Engineer: The only tryptophan in this target, a PIN family toxin component of a toxin-antitoxin system, sits in a mostly helical site lined with leucines and flanked by arginines. We have a 74-residue minibinder for it.

Target: MRIVLDTNAVVSALVWGGTPFKLVQAAVDGDLVLCTSPALLTELREVLTRGHLASRLEQRRSSVEEALLLYGALTIAVSPLSVPRVVPSDAEDDHVIAAAVAAEAVFLVSGDRHLLALGNHQGVRIVTPAEAVRLIAVG

Starting binder: MSKEEYREVLKEEKETLREVVRDAFYYWKLIRFGPSMSDEEREEAKEKIKELYKELKALRKRIDELQEELERKQ

Predicted structure:
Amino acid sequence: MRIVLDTNAVVSALVWGGTPFKLVQAAVDGDLVLCTSPALLTELREVLTRGHLASRLEQRRSSVEEALLLYGALTIAVSPLSVPRVVPSDAEDDHVIAAAVAAEAVFLVSGDRHLLALGNHQGVRIVTPAEAVRLIAVG
Amino acid sequence: MSKEEYREVLKEEKETLREVVRDAFYYWKLIRFGPSMSDEEREEAKEKIKELYKELKALRKRIDELQEELERKQ
């Protein structure tokens, strides 16, 4: 199955671990396919280079470029043909939705209340990291 | 090489990439989220992941080059 993580879920996984990292681990184990897009990878780099997050990575001798290298190598990139306006309050949410639709993802994983409020968009279910972990465990 | 030979080599390189990524994420998880370790254990883990990053970069480059060559033969 293919899934897309929003940028905050990726940051949580790579920087702090926890429940979002279980989804990364499932992709490493071959149980699912993580999809991304050039726009999402660009956003990830921008967020990780913020001083507080970059410093958090470096405390354990990691770098932003190493995190991007690993995540980029783990994921399959898709290129959406267009990025329609779906979430009026947040253009970055439109990019993650476009990636999920282009990837034909089963789940878009997010903690963002605006995305979660959509519930389902063009066959893509929008779920929290905890819900996604439960759903892939049930099979 | 023929188109079929390119496809076979590309498949093998992608399988190797998956293995390298798996090993790199093991050490990523260990270094960042694992239990405390001795200075010696930490340096060994850092050396391992550094070698894996070098291997990963080389594999990514080779896969990209193979994909470009395969597309040219289309």

Analyst: Every structure and outcome here is a computational prediction, judged at the interface and not measured. The binder's first helix lays Phe25, Trp28 and Phe33 against the target, the last meeting that tryptophan, target Trp16. Its second helix adds Lys46, Tyr53, Leu56 and Lys57. Each step is compared with the parent, the best design so far.

Engineer: Does F25L with W28M and Y53Q improve predicted binding?

Analyst: No, a large regression is predicted. In the parent, binder Phe25 lies among target Phe21, Val24, Val28, Leu70 and Leu74. Binder Trp28 hydrogen-bonds to the target's Leu14 backbone, and Tyr53 covers target Glu66, Leu69 and Leu70. The variant cannot be placed reliably. Losing three rings probably removes too much buried surface, but their effects cannot be separated.

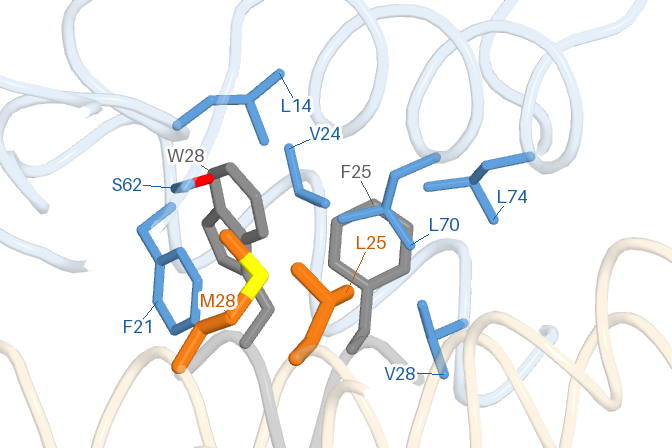
F25L and W28M near target Leu14, Phe21 and Leu70, with old side chains gray, new ones orange and target residues blue. Throughout, dashed lines are the polar contacts of just the one model drawn; the text goes by what most predictions agree on, which may be fewer bonds.

Engineer: Is L56A expected to bind less well than the parent?

Analyst: Yes, it is predicted to bind much less well. Binder Leu56, on the second helix, rests against target Leu69 and Ala73, while alanine makes no lasting contact. The binder also loses Trp28's hydrogen bond and Arg32's packing against target Leu57, so this leucine may help seat both helices.

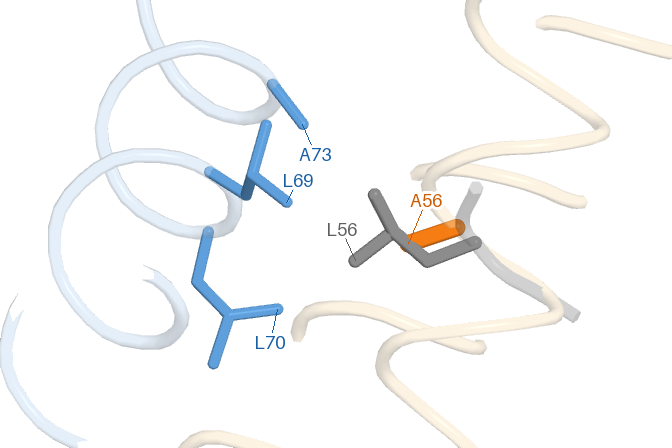
L56A beside target Leu69, Leu70 and Ala73.

Engineer: Do W28L, R32G and Y53I together leave modelled affinity intact?

Analyst: No, predicted affinity drops sharply. Leucine cannot donate Trp28's side-chain hydrogen bond and only grazes target Ser62 and Leu70. Glycine gives up binder Arg32's bonds to the target backbone at Leu14, Val15 and Leu57. Isoleucine keeps target Glu66 and Leu70, but the second helix lets go of target Leu69. New contacts from binder Ala24 and Ile31 apparently cannot compensate.

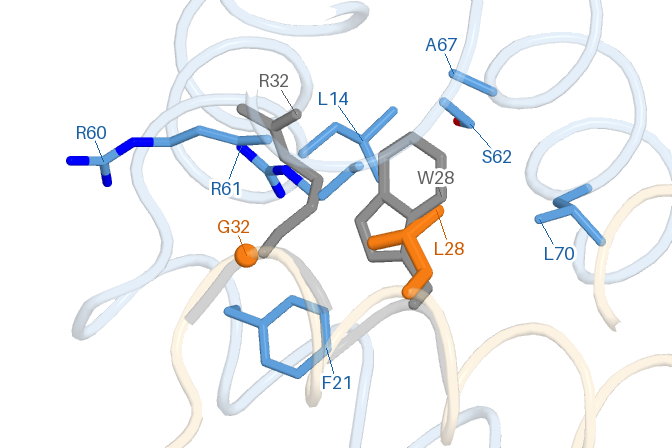
W28L and R32G near target Leu14, Arg60, Ser62 and Leu70.

Engineer: Is F25M with W28Q and I31Y an improvement or a regression?

Analyst: A large predicted regression, with no dependable binding arrangement. Two first-helix rings become flexible chains, one of them polar, which plausibly suits the target's leucines poorly. Binder Ile31, whose backbone bonds to target Arg60, grows at the same time, so no single substitution can be blamed.

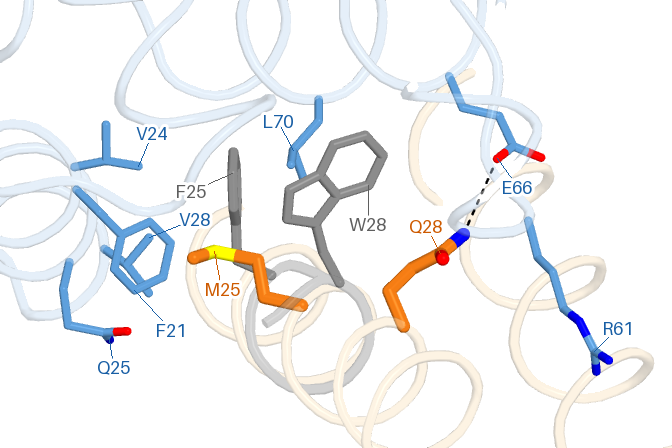
F25M and W28Q near target Phe21, Val24, Val28 and Leu70.

Engineer: Evaluate I31V, F33L and K46W: a better predicted binder, worse or equivalent?

Analyst: Much worse, by prediction. Binder Phe33 covers target Val15, Trp16, Gly17 and Phe21, and here leucine holds none of them steadily. Val31 only brushes target Arg60, and binder Trp28 loses its hydrogen bond. The first helix seems to loosen, although on the second, Trp46 meets target Arg61 and Ser62, and Glu43 gains a salt bridge to that arginine.

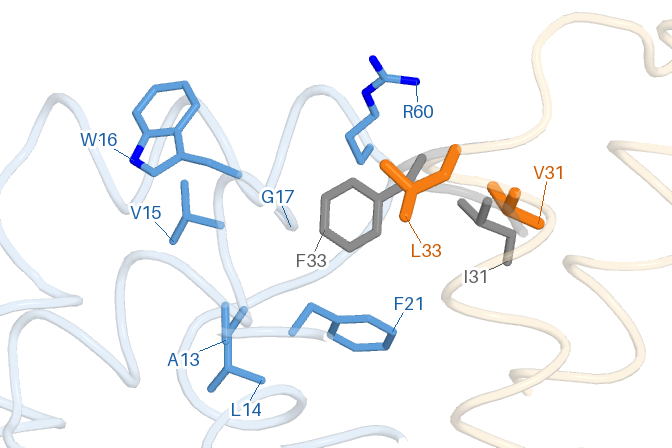
F33L and I31V near target Val15, Trp16, Phe21 and Arg60.

Engineer: Classify computed binding after L17R, A24V and F33Q as increased, decreased or unchanged.

Analyst: Greatly decreased in the model, and the binder shifts. Its Val24 reaches target Leu70 and Ala73 where alanine hardly touched, but Arg17 loses leucine's faint contact with target Ala73, and polar Gln33 leaves the patch around target Trp16. Trp28's hydrogen bond goes again. Either the lost ring or the added bulk could drive the movement.

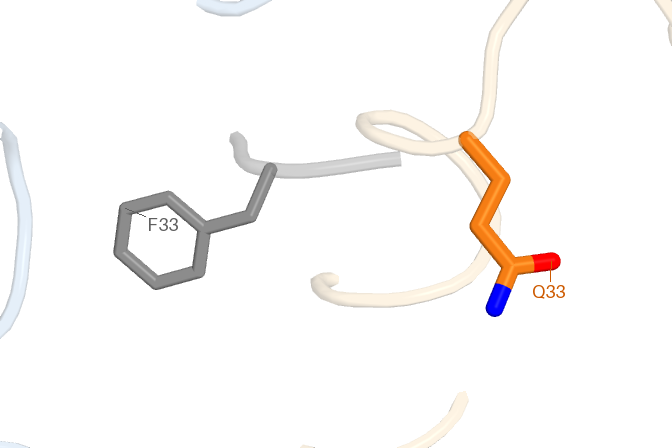
F33Q, with the old binder laid onto the new pose and no target residue close enough to draw.

Engineer: Does K46W alone represent an improvement?

Analyst: Yes, a predicted improvement. Binder Lys46 puts a positive charge beside target Arg61. Tryptophan keeps the contact without the repulsion, and its flat ring suits an arginine neighbour. Binder Glu43 also gains its salt bridge to Arg61. Relieving the charge conflict is a likely reason, and K46W joins the parent.

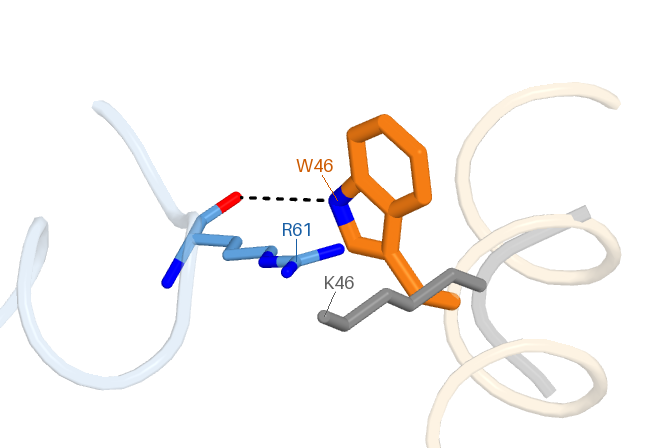
K46W beside target Arg61.

Engineer: Is the variant with R32V, G34D and R42F predicted to bind less well than the parent?

Analyst: No, better binding is predicted. Binder Arg32 bonds to the backbone of target Leu14, Val15 and Arg56, whereas valine keeps just a backbone bond with Arg56. However, two previously idle binder positions engage: Asp34 in the loop makes a backbone hydrogen bond with target Arg60, and Phe42 on the second helix lies against target Arg60 and Arg61. Less positive charge near these arginines plausibly helps, though the credit belongs to the set. All three are carried forward.

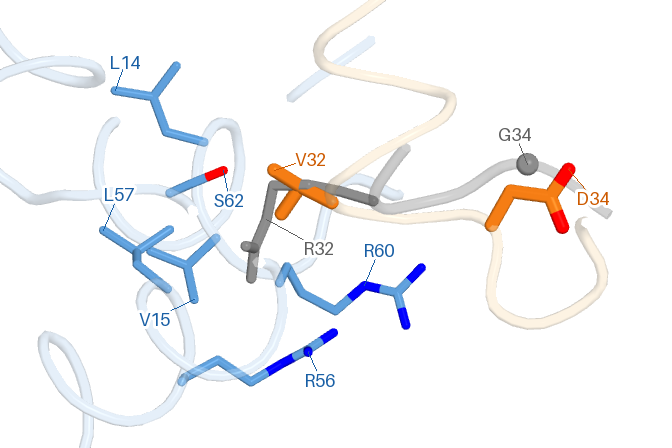
R32V and G34D near target Arg56, Leu57 and Arg60.

Engineer: Is predicted affinity intact with R18E, I31V and E43Y?

Analyst: No, modelled affinity falls steeply, and the binder's placement becomes uncertain. Tyrosine cannot preserve binder Glu43's salt bridge with target Arg61, and valine trims Ile31, which now leans on target Arg60. Binder Arg18 has no stable contact to lose. The salt bridge is a suspect, but it is not tested alone.

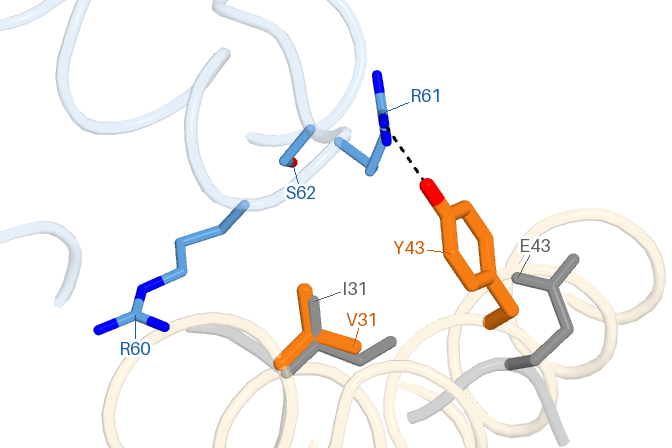
I31V and E43Y near target Arg60, Arg61 and Ser62.

Engineer: Is F33L by itself an improvement or a regression?

Analyst: Neither; it is predicted to perform on par. Leucine gives up target Leu14 but keeps Val15, Trp16, Gly17 and Phe21. Its earlier loss of contact came with other substitutions and another parent, so context seems to matter. The parent retains Phe33.

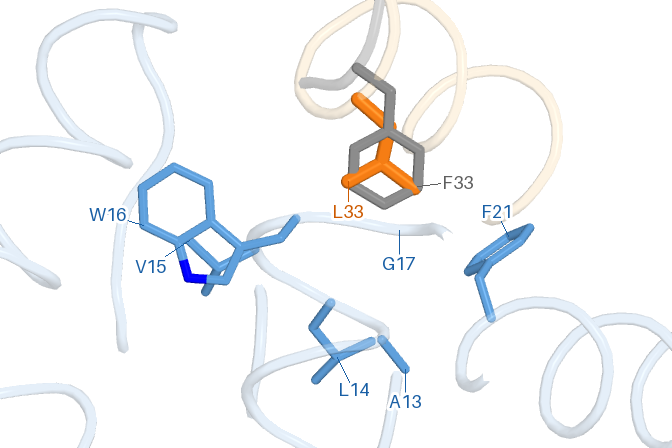
F33L beside target Leu14, Val15, Trp16 and Phe21.

Engineer: How about K14R, I31V and F33L: better, worse or equivalent?

Analyst: Equivalent, as computed. Binder position 14 stays off the target, and Leu33 behaves as in the last step. Val31 stops packing against target Arg60 but retains the backbone bond, while binder Lys50 gains a bond to the target's Arg61 backbone. Valine's acceptance here suggests that R18E or E43Y matters more in the earlier drop. Nothing is adopted.

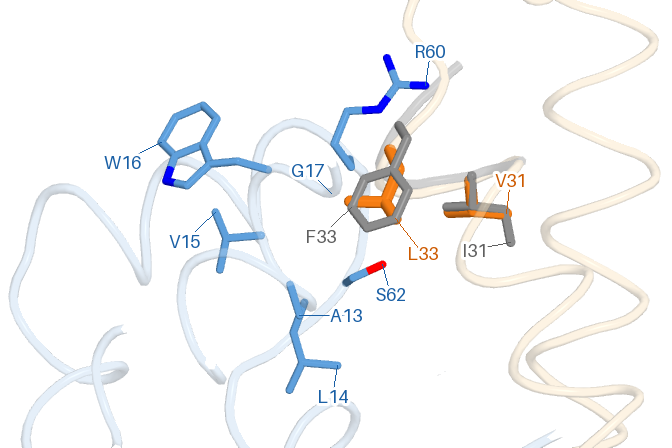
F33L and I31V near target Val15, Trp16 and Arg60.

Engineer: With F25Y, V32W and Y53N, is modelled binding increased, decreased or unchanged?

Analyst: Strongly decreased, the predictions say, and no trustworthy complex emerges. Tyrosine adds a hydroxyl where binder Phe25 meets only nonpolar side chains. Tryptophan may crowd position 32 beside target Arg56, and asparagine is a small, polar replacement for the ring over target Leu69 and Leu70. Any of these could contribute.

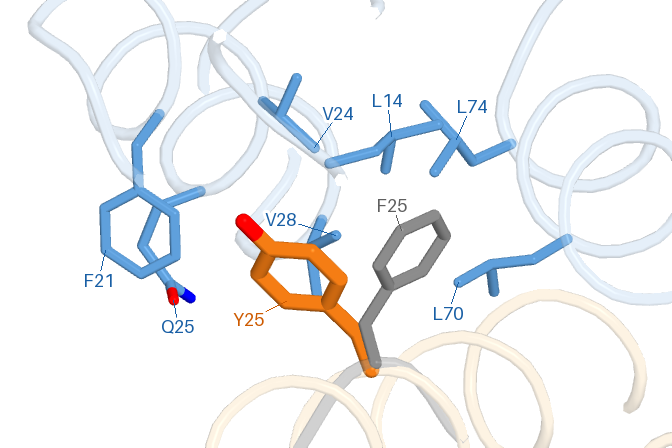
F25Y among target Phe21, Val24, Val28, Leu70 and Leu74.

Engineer: Does K14R on its own improve computed binding?

Analyst: No, predicted binding is neither better nor worse. Neither lysine nor arginine at this first-helix position holds on to the target, and the charge is the same. The parent stands.

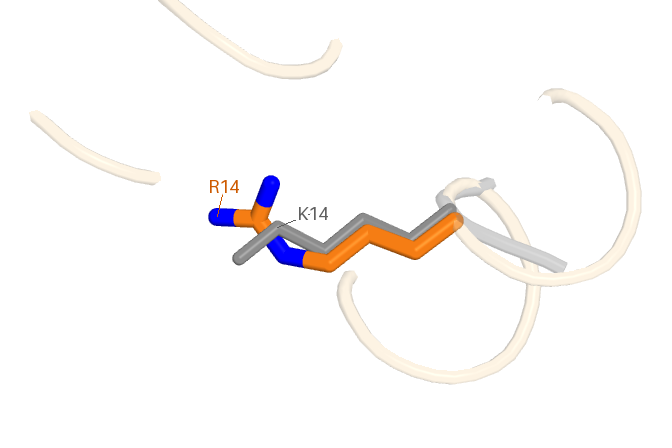
K14R, with no target residue near enough to draw.

Engineer: Is S2T expected to bind less well?

Analyst: No, comparable binding is expected. Serine and threonine both stay clear of the target at the start of the binder chain. Binder Leu56 picks up target Ala73, a change that this distant substitution does not readily explain. S2T is not kept.

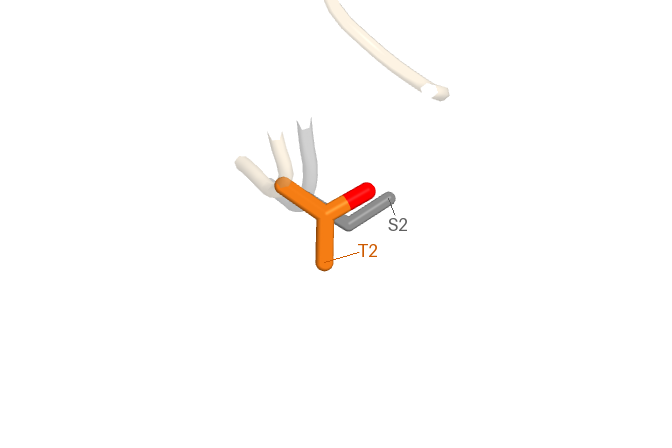
S2T, with no target residue within drawing range.

Engineer: Do W28M, F42D and L56V preserve modelled affinity?

Analyst: No, predicted affinity drops heavily, and the model cannot settle on a bound position. Methionine lacks the ring and donor that binder Trp28 uses against target Leu57, Ala67, Leu70 and the Leu14 backbone. Aspartate complements the charge of target Arg60 and Arg61 but lacks Phe42's broad face, and valine may fall short of target Leu69. These explanations remain unseparated.

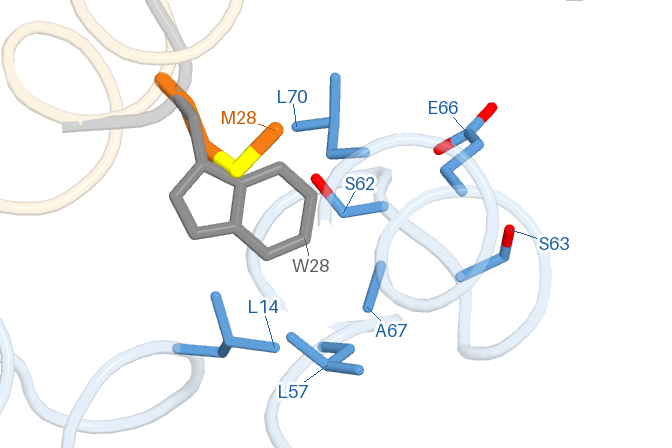
W28M near target Leu14, Leu57, Ala67 and Leu70, with the variant laid onto the earlier design's pose.

Engineer: Is F25Y with W28I and Y53R an improvement or a regression?

Analyst: A large regression in the predictions, again without a credible placement. The hydroxyl returns to the nonpolar pocket, isoleucine cannot bond to the target's Leu14 backbone as Trp28 does, and arginine brings charge to target Leu69 and Leu70. A possible pairing with target Glu66 does not rescue the combination.

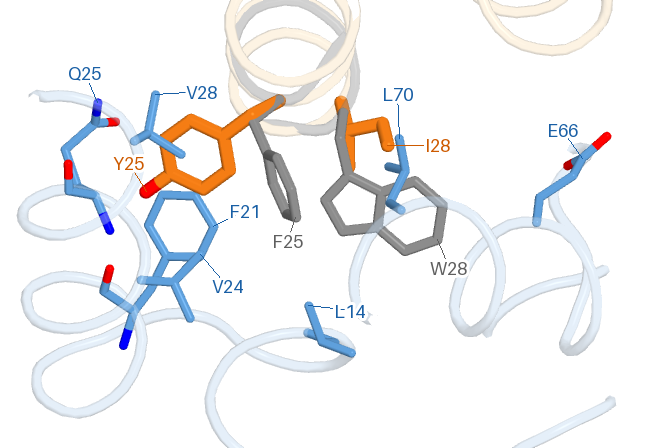
F25Y and W28I near target Leu14, Phe21 and Leu70, with the variant laid onto the earlier design's pose.

Engineer: Which design comes out best overall?

Analyst: The one carrying K46W, R32V, G34D and R42F. It is predicted to bind far better than the start, with a confidently modelled interface.

Final binder: MSKEEYREVLKEEKETLREVVRDAFYYWKLIVFDPSMSDEEFEEAWEKIKELYKELKALRKRIDELQEELERKQ

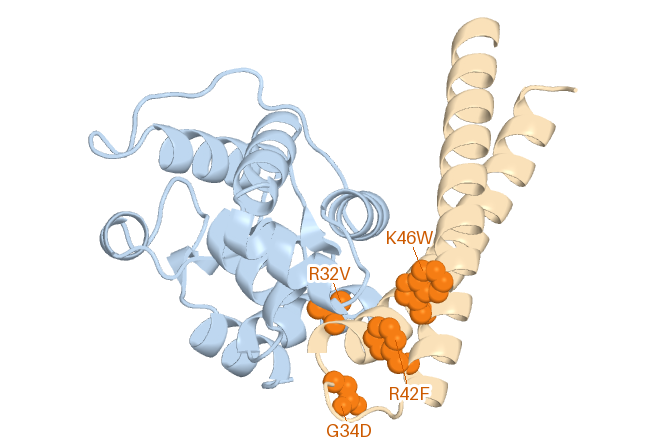
The final complex, target pale blue and binder pale orange, with the R32V, G34D, R42F and K46W side chains as orange spheres.

Engineer: So what does this target want from a binder?

Analyst: The predictions favor large, mostly aromatic side chains over the hydrophobic patch. That means binder Phe25 between target Phe21 and Leu74, Trp28 bonded to the target's Leu14 backbone, and Tyr53 and Leu56 over target Leu69. Every variant altering these fares much worse, though only Leu56 is changed alone. Beside target Trp16, binder position 33 takes phenylalanine or, in the improved design, leucine.

Around target Arg60 and Arg61, they favor rings at binder positions 42 and 46, glutamate at 43, and backbone bonds from 31 and 34, with valine at 32. They argue against positive charge facing those arginines and against shrinking the hydrophobic core or making it polar. Conservative substitutions away from the interface bring no predicted gain.